The target was a STAS/SEC14 domain-containing protein from Pseudomonadota, and the binder was a 69-residue minibinder with three helices.

Target sequence: MITTDHQPNLVSVAVFGEFTLADYKEFEEIVNYKVQFEGPVNLLFDLREMAGFTLDVAWEEIKFSRRHARDFRRIAVLTEDQWLTWSAWISQLFVEAEVLVFADETEARSWLEAAAEPAQ

Starting binder sequence: GPQEVAEKVAQLTPEQKEALKEHIIDFMEDFLEWKENNGLGDTPELQQLFLQSQLESVDKFVDEQLAQQ

Predicted starting complex, target first:
Amino acid sequence: MITTDHQPNLVSVAVFGEFTLADYKEFEEIVNYKVQFEGPVNLLFDLREMAGFTLDVAWEEIKFSRRHARDFRRIAVLTEDQWLTWSAWISQLFVEAEVLVFADETEARSWLEAAAEPAQ
Amino acid sequence: GPQEVAEKVAQLTPEQKEALKEHIIDFMEDFLEWKENNGLGDTPELQQLFLQSQLESVDKFVDEQLAQQ
Repeated sequence: MITTDHQPNLVSVAVFGEFTLADYKEFEEIVNYKVQFEGPVNLLFDLREMAGFTLDVAWEEIKFSRRHARDFRRIAVLTEDQWLTWSAWISQLFVEAEVLVFADETEARSWLEAAAEPAQ
Repeated sequence: GPQEVAEKVAQLTPEQKEALKEHIIDFMEDFLEWKENNGLGDTPELQQLFLQSQLESVDKFVDEQLAQQ
């Protein structure tokens, strides 16, 4: 199950329990919509309450990352799980966006907001 | 461990990173085919096996690539 929230240039997704292919397709529809109308977006991917994922979701994540390699500005992943941290590093290979892992949501959101500031 | 392998990946050339990406894709396809051929369900145990096997597969591939530099 997922919950989503979005603001200008940001998609926030939180996963609760098992992350399924149906959940992933719902997430992709939101990203496609935001990118179509706003261009590249920031992503907050909250995995702190995820209990597991199916392997078809892991495969879909790779395919999705390849299709959207340039559609993200920054991706913040919320987790303390070392295997989810490993998965984030794998995803980093397939996207141009910087992917960072955080334990704290406030730090993640601050980092994502900083991506929009121009150099002086 | 995972962090050690990630540090090795940073030492790859862009061409070697592209080869690694193809290796990761091939591994995933092979693992899913193996799962289907054996009629296995998506259990926490299978998910852990996948992650450990992926880490080991990437570690071996990266070591081979670095040895060629």

The site was largely helical and hydrophobic. One part comprised target loop residues F53 and T54 and the helix carrying L55, D56, A58, W59, I62 and R66. The other was an aromatic-rich stretch containing target W83, T85, W86, S87, W89, I90, L93 and F94. At the start, binder helix 1 lay against target W86 and W89, helix 2 ran from target L93 and F94 to L55, and helix 3 crossed back toward target W83 and W86.

None of these binders was made or assayed; all structures and outcomes were computed.

## Mutant 1: K35W

Adding K35W to the binder was predicted to leave binding about the same. The helix 2 lysine already rested against target L55, and tryptophan reached no further partner despite its larger surface. The starting design remained the current lead.

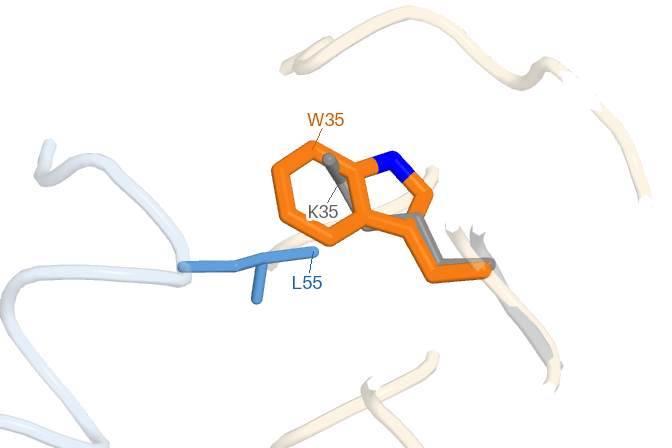
K35W beside target L55, with the old side chain in gray, the new one in orange and the target in blue. Each close-up shows one of several predicted models, with close polar atoms joined by dashes; only those that persist from model to model count as bonds in the text.

## Mutant 2: P2I and M28Y

Introduced together, P2I and M28Y lowered the predicted affinity, and neither was kept. In helix 1, I2 retained target W86 and added Q82. In helix 2, Y28 retained target A58 and W59, reached I62 and hydrogen-bonded to the A58 backbone. These extra contacts did not explain the loss. A rigid ring may have fitted less comfortably than flexible methionine, but either edit could have been responsible.

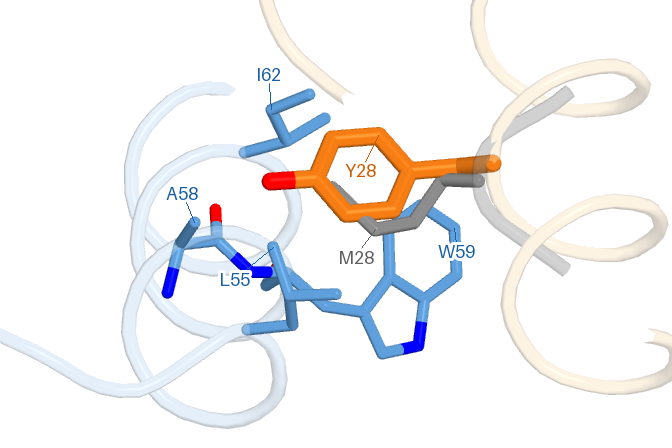
M28Y among target L55, A58, W59 and I62.

## Mutant 3: A6K

The computed outcome of A6K for engagement of the target was an improvement. Both side chains touched target W89 from helix 1, but lysine's long aliphatic stem could plausibly cover more of the indole ring. The gain came even though binder L20 lost contact with target L93. This mutant became the current lead.

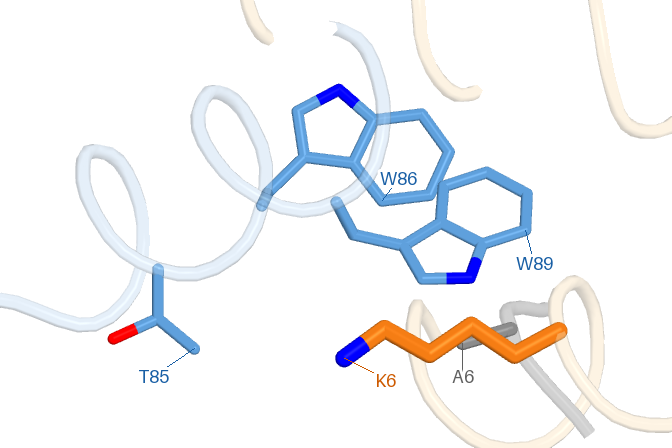
A6K near target T85, W86 and W89.

## Mutant 4: Q52E

With Q52E, the modelled interface was about as good as that of the current lead. Glutamine and glutamate have nearly the same shape, and each lay against target W83 from helix 3. The new charge formed no salt bridge with the target, and the edit was set aside.

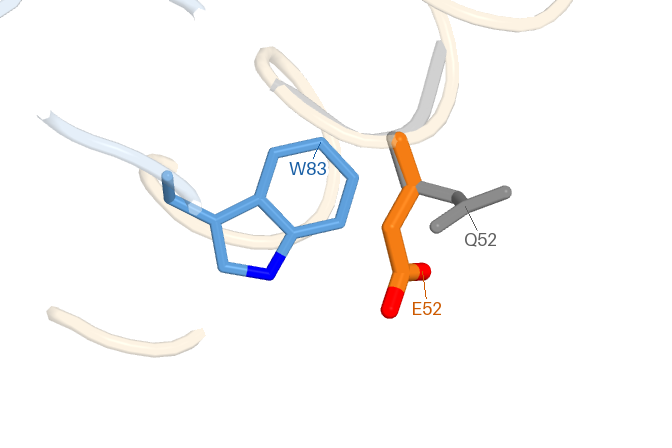
Q52E beside target W83.

## Mutant 5: V5W and K6W

Adding V5W and K6W was expected to make binding far weaker. Binder position 5 moved from target W86 to W89 and I90, while position 6 kept target W89 and added Q92. Target W86 also lost its hydrogen bond from binder Q54 and its contact with binder V58. Two adjacent bulky rings on helix 1 probably disturbed the fit of helix 3, outweighing new contacts elsewhere. Both edits were dropped.

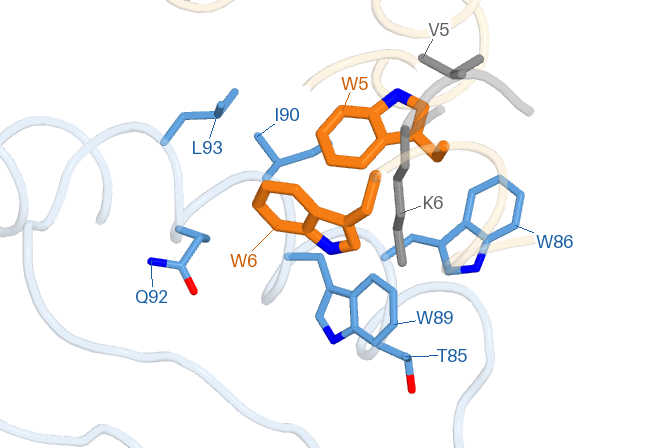
V5W and K6W with target T85, W86, W89, I90, Q92 and L93.

## Mutant 6: I24M and L32W

Placed in helix 2, I24M and L32W sharply reduced the predicted affinity. M24 kept the isoleucine's contacts with target I90 and F94 and added L93. W32 stayed on target L55 but exchanged W59 for D56. Trading an aromatic partner for an acidic one may have been costly for a hydrophobic side chain, although neither edit was tried alone. The current lead stood.

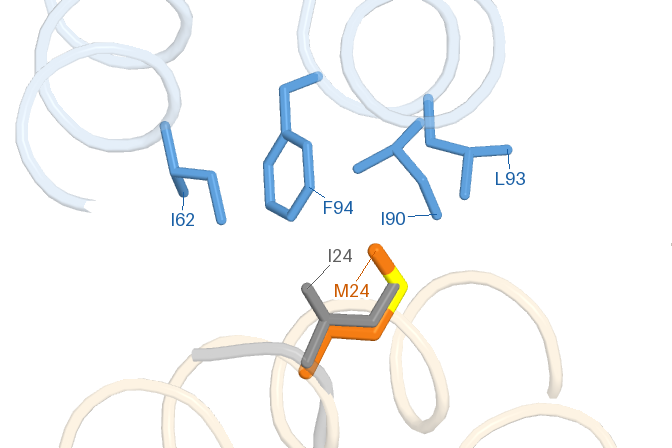
I24M among target I62, I90, L93 and F94.

## Mutant 7: F50A

For F50A, the computed result was weaker engagement of the target. Alanine still touched target L55 from helix 3, but removing the ring probably left that leucine less well enclosed. Binder M28 also slipped off target A58, suggesting that position 50 supported nearby packing. Phenylalanine stayed.

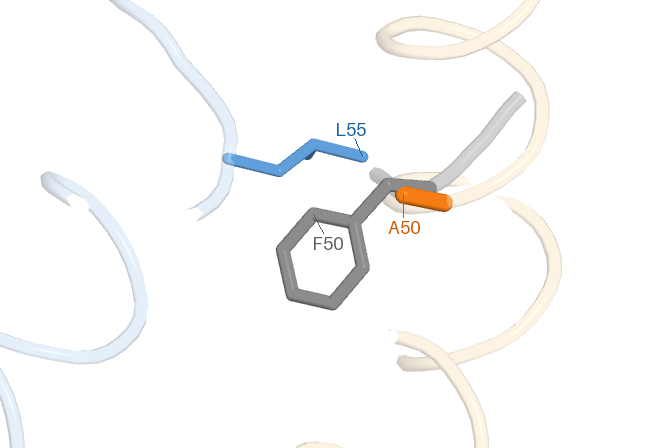
F50A beside target L55.

## Mutant 8: L46Y

The interface predicted for L46Y roughly matched that of the current lead. Leucine in helix 3 had packed against target L55, whereas tyrosine only grazed it, and binder Q47 picked up a contact with target F53. Close packing from position 46 therefore seemed dispensable. The edit was not carried forward.

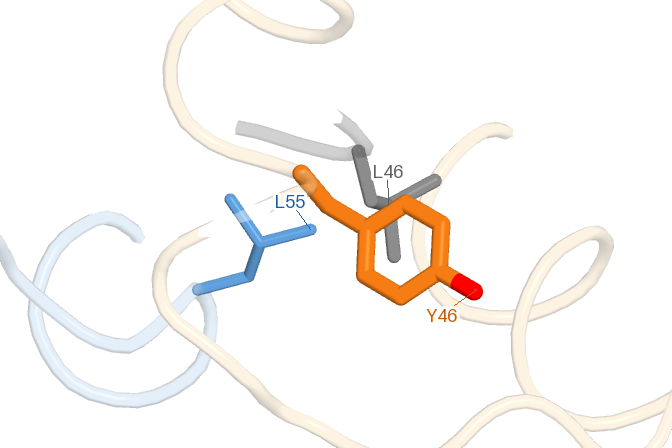
L46Y near target L55.

## Mutant 9: Q54L

Adding Q54L was predicted to weaken binding greatly. The helix 3 glutamine had both touched target I90 and hydrogen-bonded to target W86. Leucine preserved the packing but could offer the indole NH no acceptor, a likely source of the loss. Binder D42 also ceased to pack against target L55. Glutamine was retained.

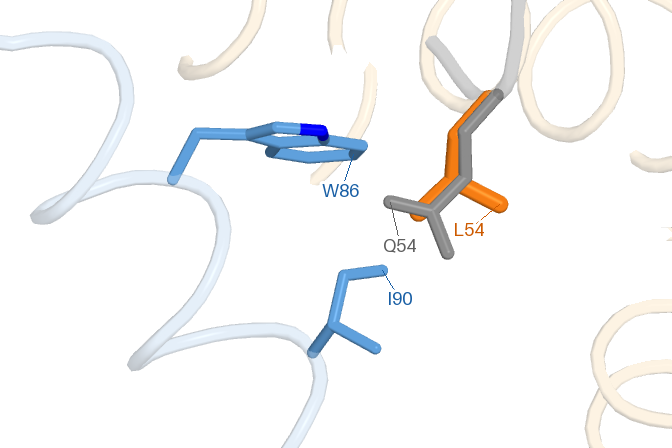
Q54L with target W86 and I90.

## Mutant 10: K21F and M28V

Introduced into helix 2, K21F and M28V gave a much lower computed affinity. F21 kept target F94 but lost L93, while V28 kept target W59 and exchanged A58 for I62. Binder Q54 also came away from target I90. The long, flexible originals may have followed this surface better than a ring and a short branched chain, though their separate roles were unresolved. Neither edit was kept.

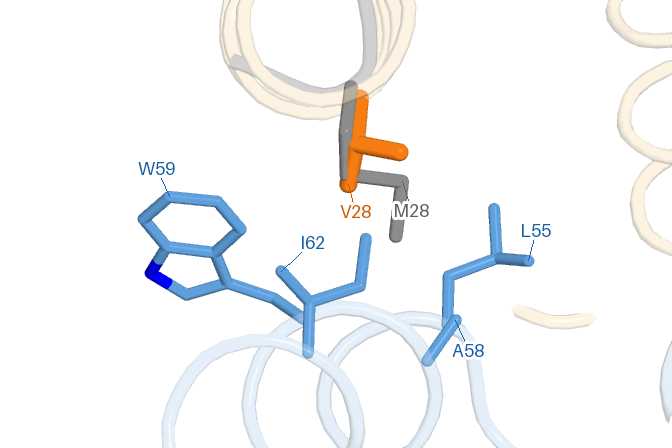
M28V among target L55, A58, W59 and I62.

## Mutant 11: D42Y and F50W

The modelled effect of D42Y with F50W was a loss of binding strength. From the binder's loop, D42 had touched target T54 and L55 and hydrogen-bonded to the L55 backbone; tyrosine kept only the T54 contact. W50 met target L55 as phenylalanine had. Losing the loop's polar anchor was a plausible cause, but crowding by tryptophan could not be excluded. The current lead was unchanged.

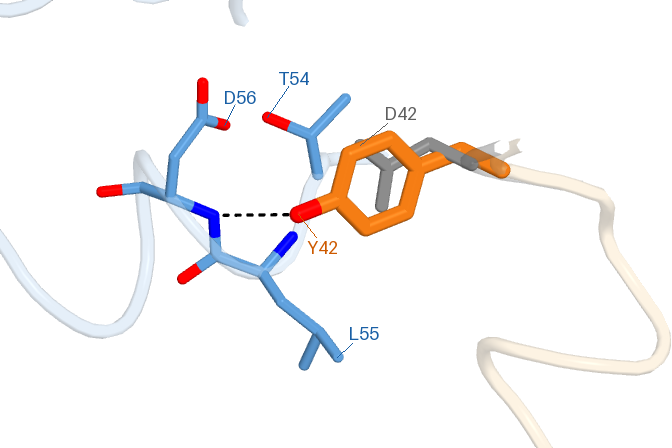
D42Y near target T54, L55 and D56.

## Mutant 12: V9A

With V9A, the predicted interface was better than that of the current lead. Alanine preserved the helix 1 contact with target W89, and binder V58 now reached that ring from helix 3. Trimming the valine may have let the two helices settle more closely around the tryptophan. V9A joined A6K in the current lead.

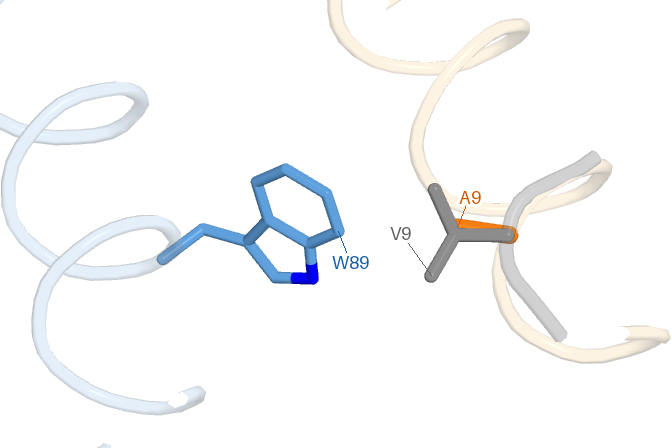
V9A beside target W89.

## Mutant 13: Q54F

Adding Q54F was expected to make binding weaker. Like leucine, phenylalanine stayed against target I90 and gave up the hydrogen bond to W86. Binder Q52 also lost target W83, while binder M28 and F50 gained target I62 and A58, respectively. Extra hydrophobic surface again seemed a poor substitute for the polar contact, and the edit was dropped.

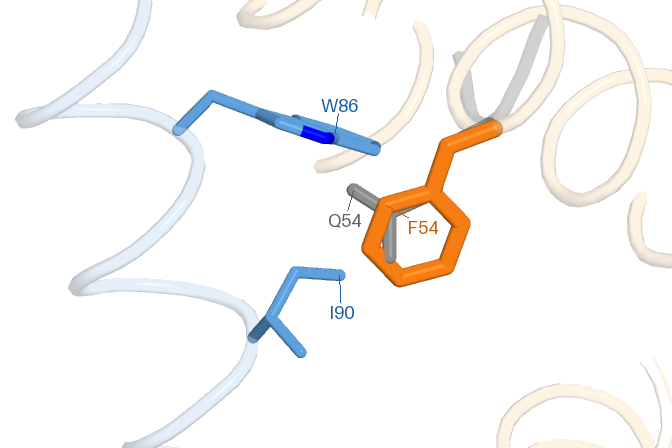
Q54F with target W86 and I90.

## Mutant 14: I25E and Q54V

Combined in the binder, I25E and Q54V severely compromised the predicted affinity. In helix 2, E25 kept target W59, R66 and F94, and both it and binder E18 formed salt bridges with target R66, although binder K21 brought a like charge nearby. V54 lost the hydrogen bond to target W86 and scarcely reached I90. That matched the earlier losses at position 54, and a carboxylate among aromatic rings may have added a desolvation cost. Neither edit advanced.

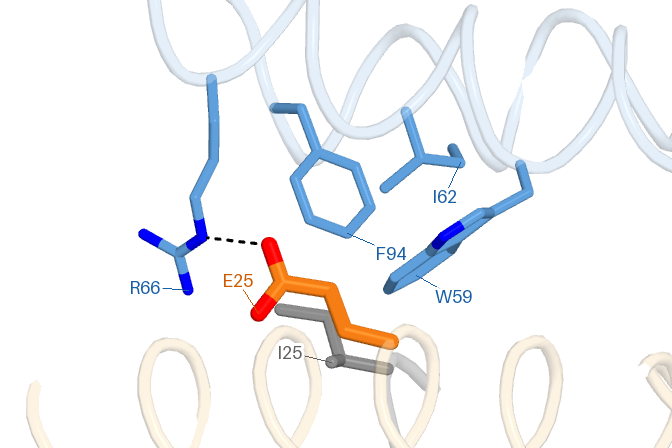
I25E among target W59, I62, R66 and F94.

## Mutant 15: K6Q

The computed outcome of K6Q was essentially no change in binding. In the current lead, K6 lay against target W86 as well as W89, and glutamine kept both contacts. This suggested that lysine's advantage over alanine owed more to side-chain surface than to positive charge. Lysine remained in place.

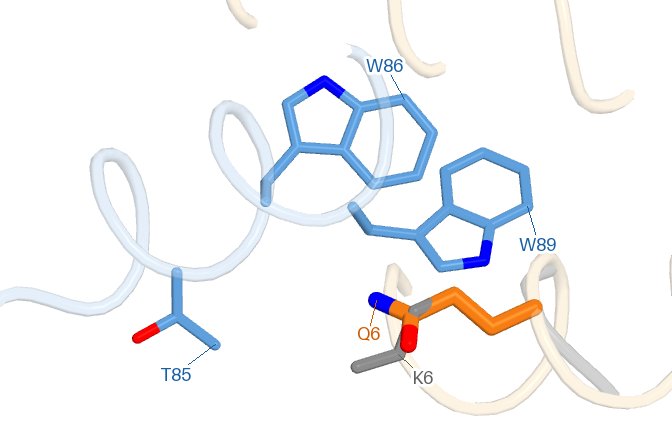
K6Q near target T85, W86 and W89.

## Mutant 16: K6T and I25V

The modelled interface for K6T with I25V was about level with that of the current lead. T6 kept target W89 but lost W86, and V25 kept target W59 and F94 but lost R66. Binder P2 meanwhile gained target Q82 and W83. Either the lost contacts mattered little or the changes offset one another. The pair was not adopted.

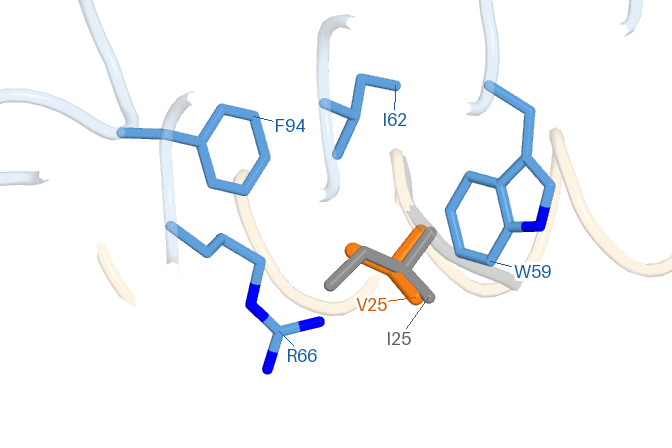
I25V among target W59, I62, R66 and F94.

## Mutant 17: V5K and Q47W

Adding V5K and Q47W was predicted to make binding much weaker. K5 still touched target W86, and W47 packed against target F53, where glutamine had only brushed G52 and F53. Farther along helix 3, however, binder L55 lost target W83 and binder V58 lost target W86. Either the new charge or the new bulk could have shifted that helix. Both edits were discarded.

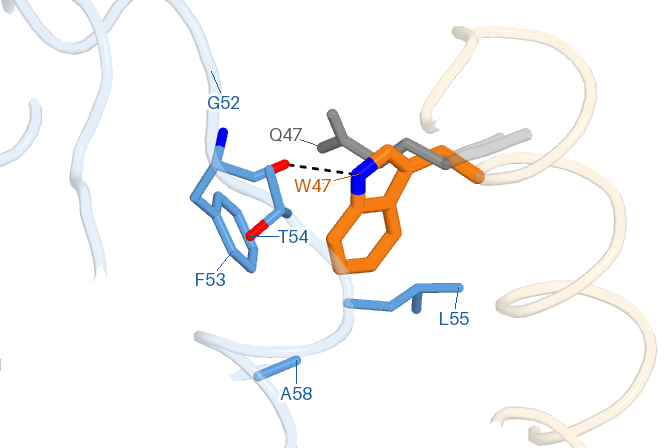
Q47W with target G52, F53, T54, L55 and A58.

## Mutant 18: Q47I and F50M

Introduced into helix 3, Q47I and F50M improved the predicted affinity. Isoleucine replaced glutamine's glancing contact with packing across target F53, T54 and L55, while methionine maintained the ring's contact with target L55. Binder E22 also gained a salt bridge with target R66. Fuller hydrophobic coverage of the target loop was a reasonable explanation, but neither edit could be credited alone. Both entered the current lead.

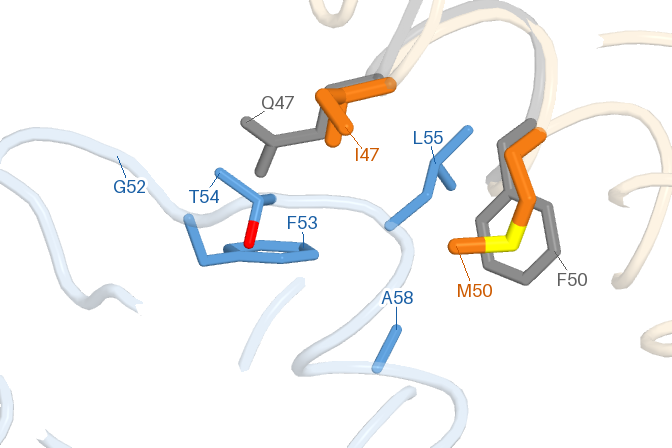
Q47I and F50M with target G52, F53, T54, L55 and A58.

## Mutant 19: I47L

For I47L, computed engagement of the target was about the same. Leucine kept target F53 but lost T54 and L55. Binder D42 gained a hydrogen bond to the target D56 backbone, binder M28 shifted from target A58 to I62, and binder E22 lost its salt bridge. These changes may have balanced, so isoleucine's exact contacts did not appear essential. The current lead kept I47.

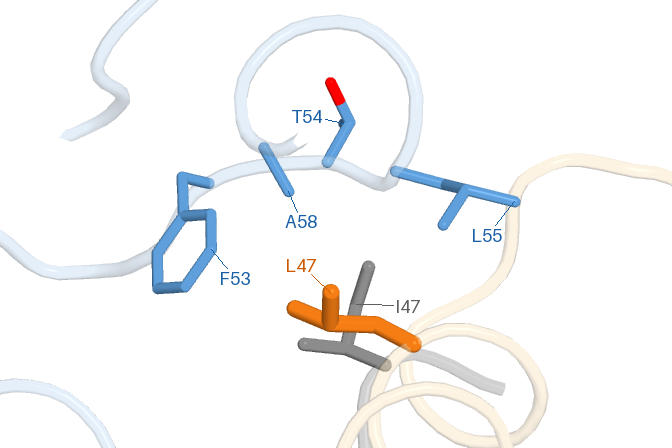
I47L near target F53, T54, L55 and A58.

## The best design and what the predictions favored

Mutant 18 was the best design overall. It carried A6K, V9A, Q47I and F50M, ranked far above the start in predicted binding, and had a confidently modelled interface.

Final binder sequence: GPQEVKEKAAQLTPEQKEALKEHIIDFMEDFLEWKENNGLGDTPELIQLMLQSQLESVDKFVDEQLAQQ

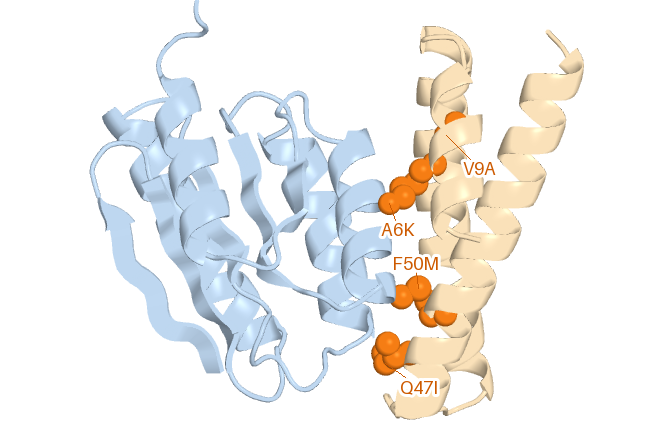
The final complex, with the target in pale blue, the binder in pale orange and side chains that differ from the start as orange spheres.

The predictions favored close, moderately sized packing around target W86 and W89, together with a specific polar contact. Glutamine at binder position 54 was the clearest preference, since every replacement lost the hydrogen bond to target W86 and fared worse. Helix 1 did best with a small alanine at position 9 and lysine or glutamine at position 6, with threonine tolerated there in a paired mutant. Valine at position 5 was worth keeping, as both pairs that made it bulky or charged fared far worse.

Around target F53, T54 and L55, the models favored isoleucine or leucine at binder position 47 alongside methionine at 50, where alanine appeared too small. Binder D42 supplied a backbone hydrogen bond there. Across target W59, I90 and F94, they favored keeping binder I24, I25, M28 and L32 as nonaromatic hydrophobic residues, although that evidence came entirely from paired edits. Binder positions 35, 46 and 52 each accepted a substitution without predicted benefit.

The changes to avoid were replacing a hydrogen-bonding side chain with a hydrophobic one and, less certainly, putting a charge in place of binder V5 or I25. Extra aromatic bulk was also unrewarding: although the site was rich in rings, no mutant that introduced one improved predicted binding.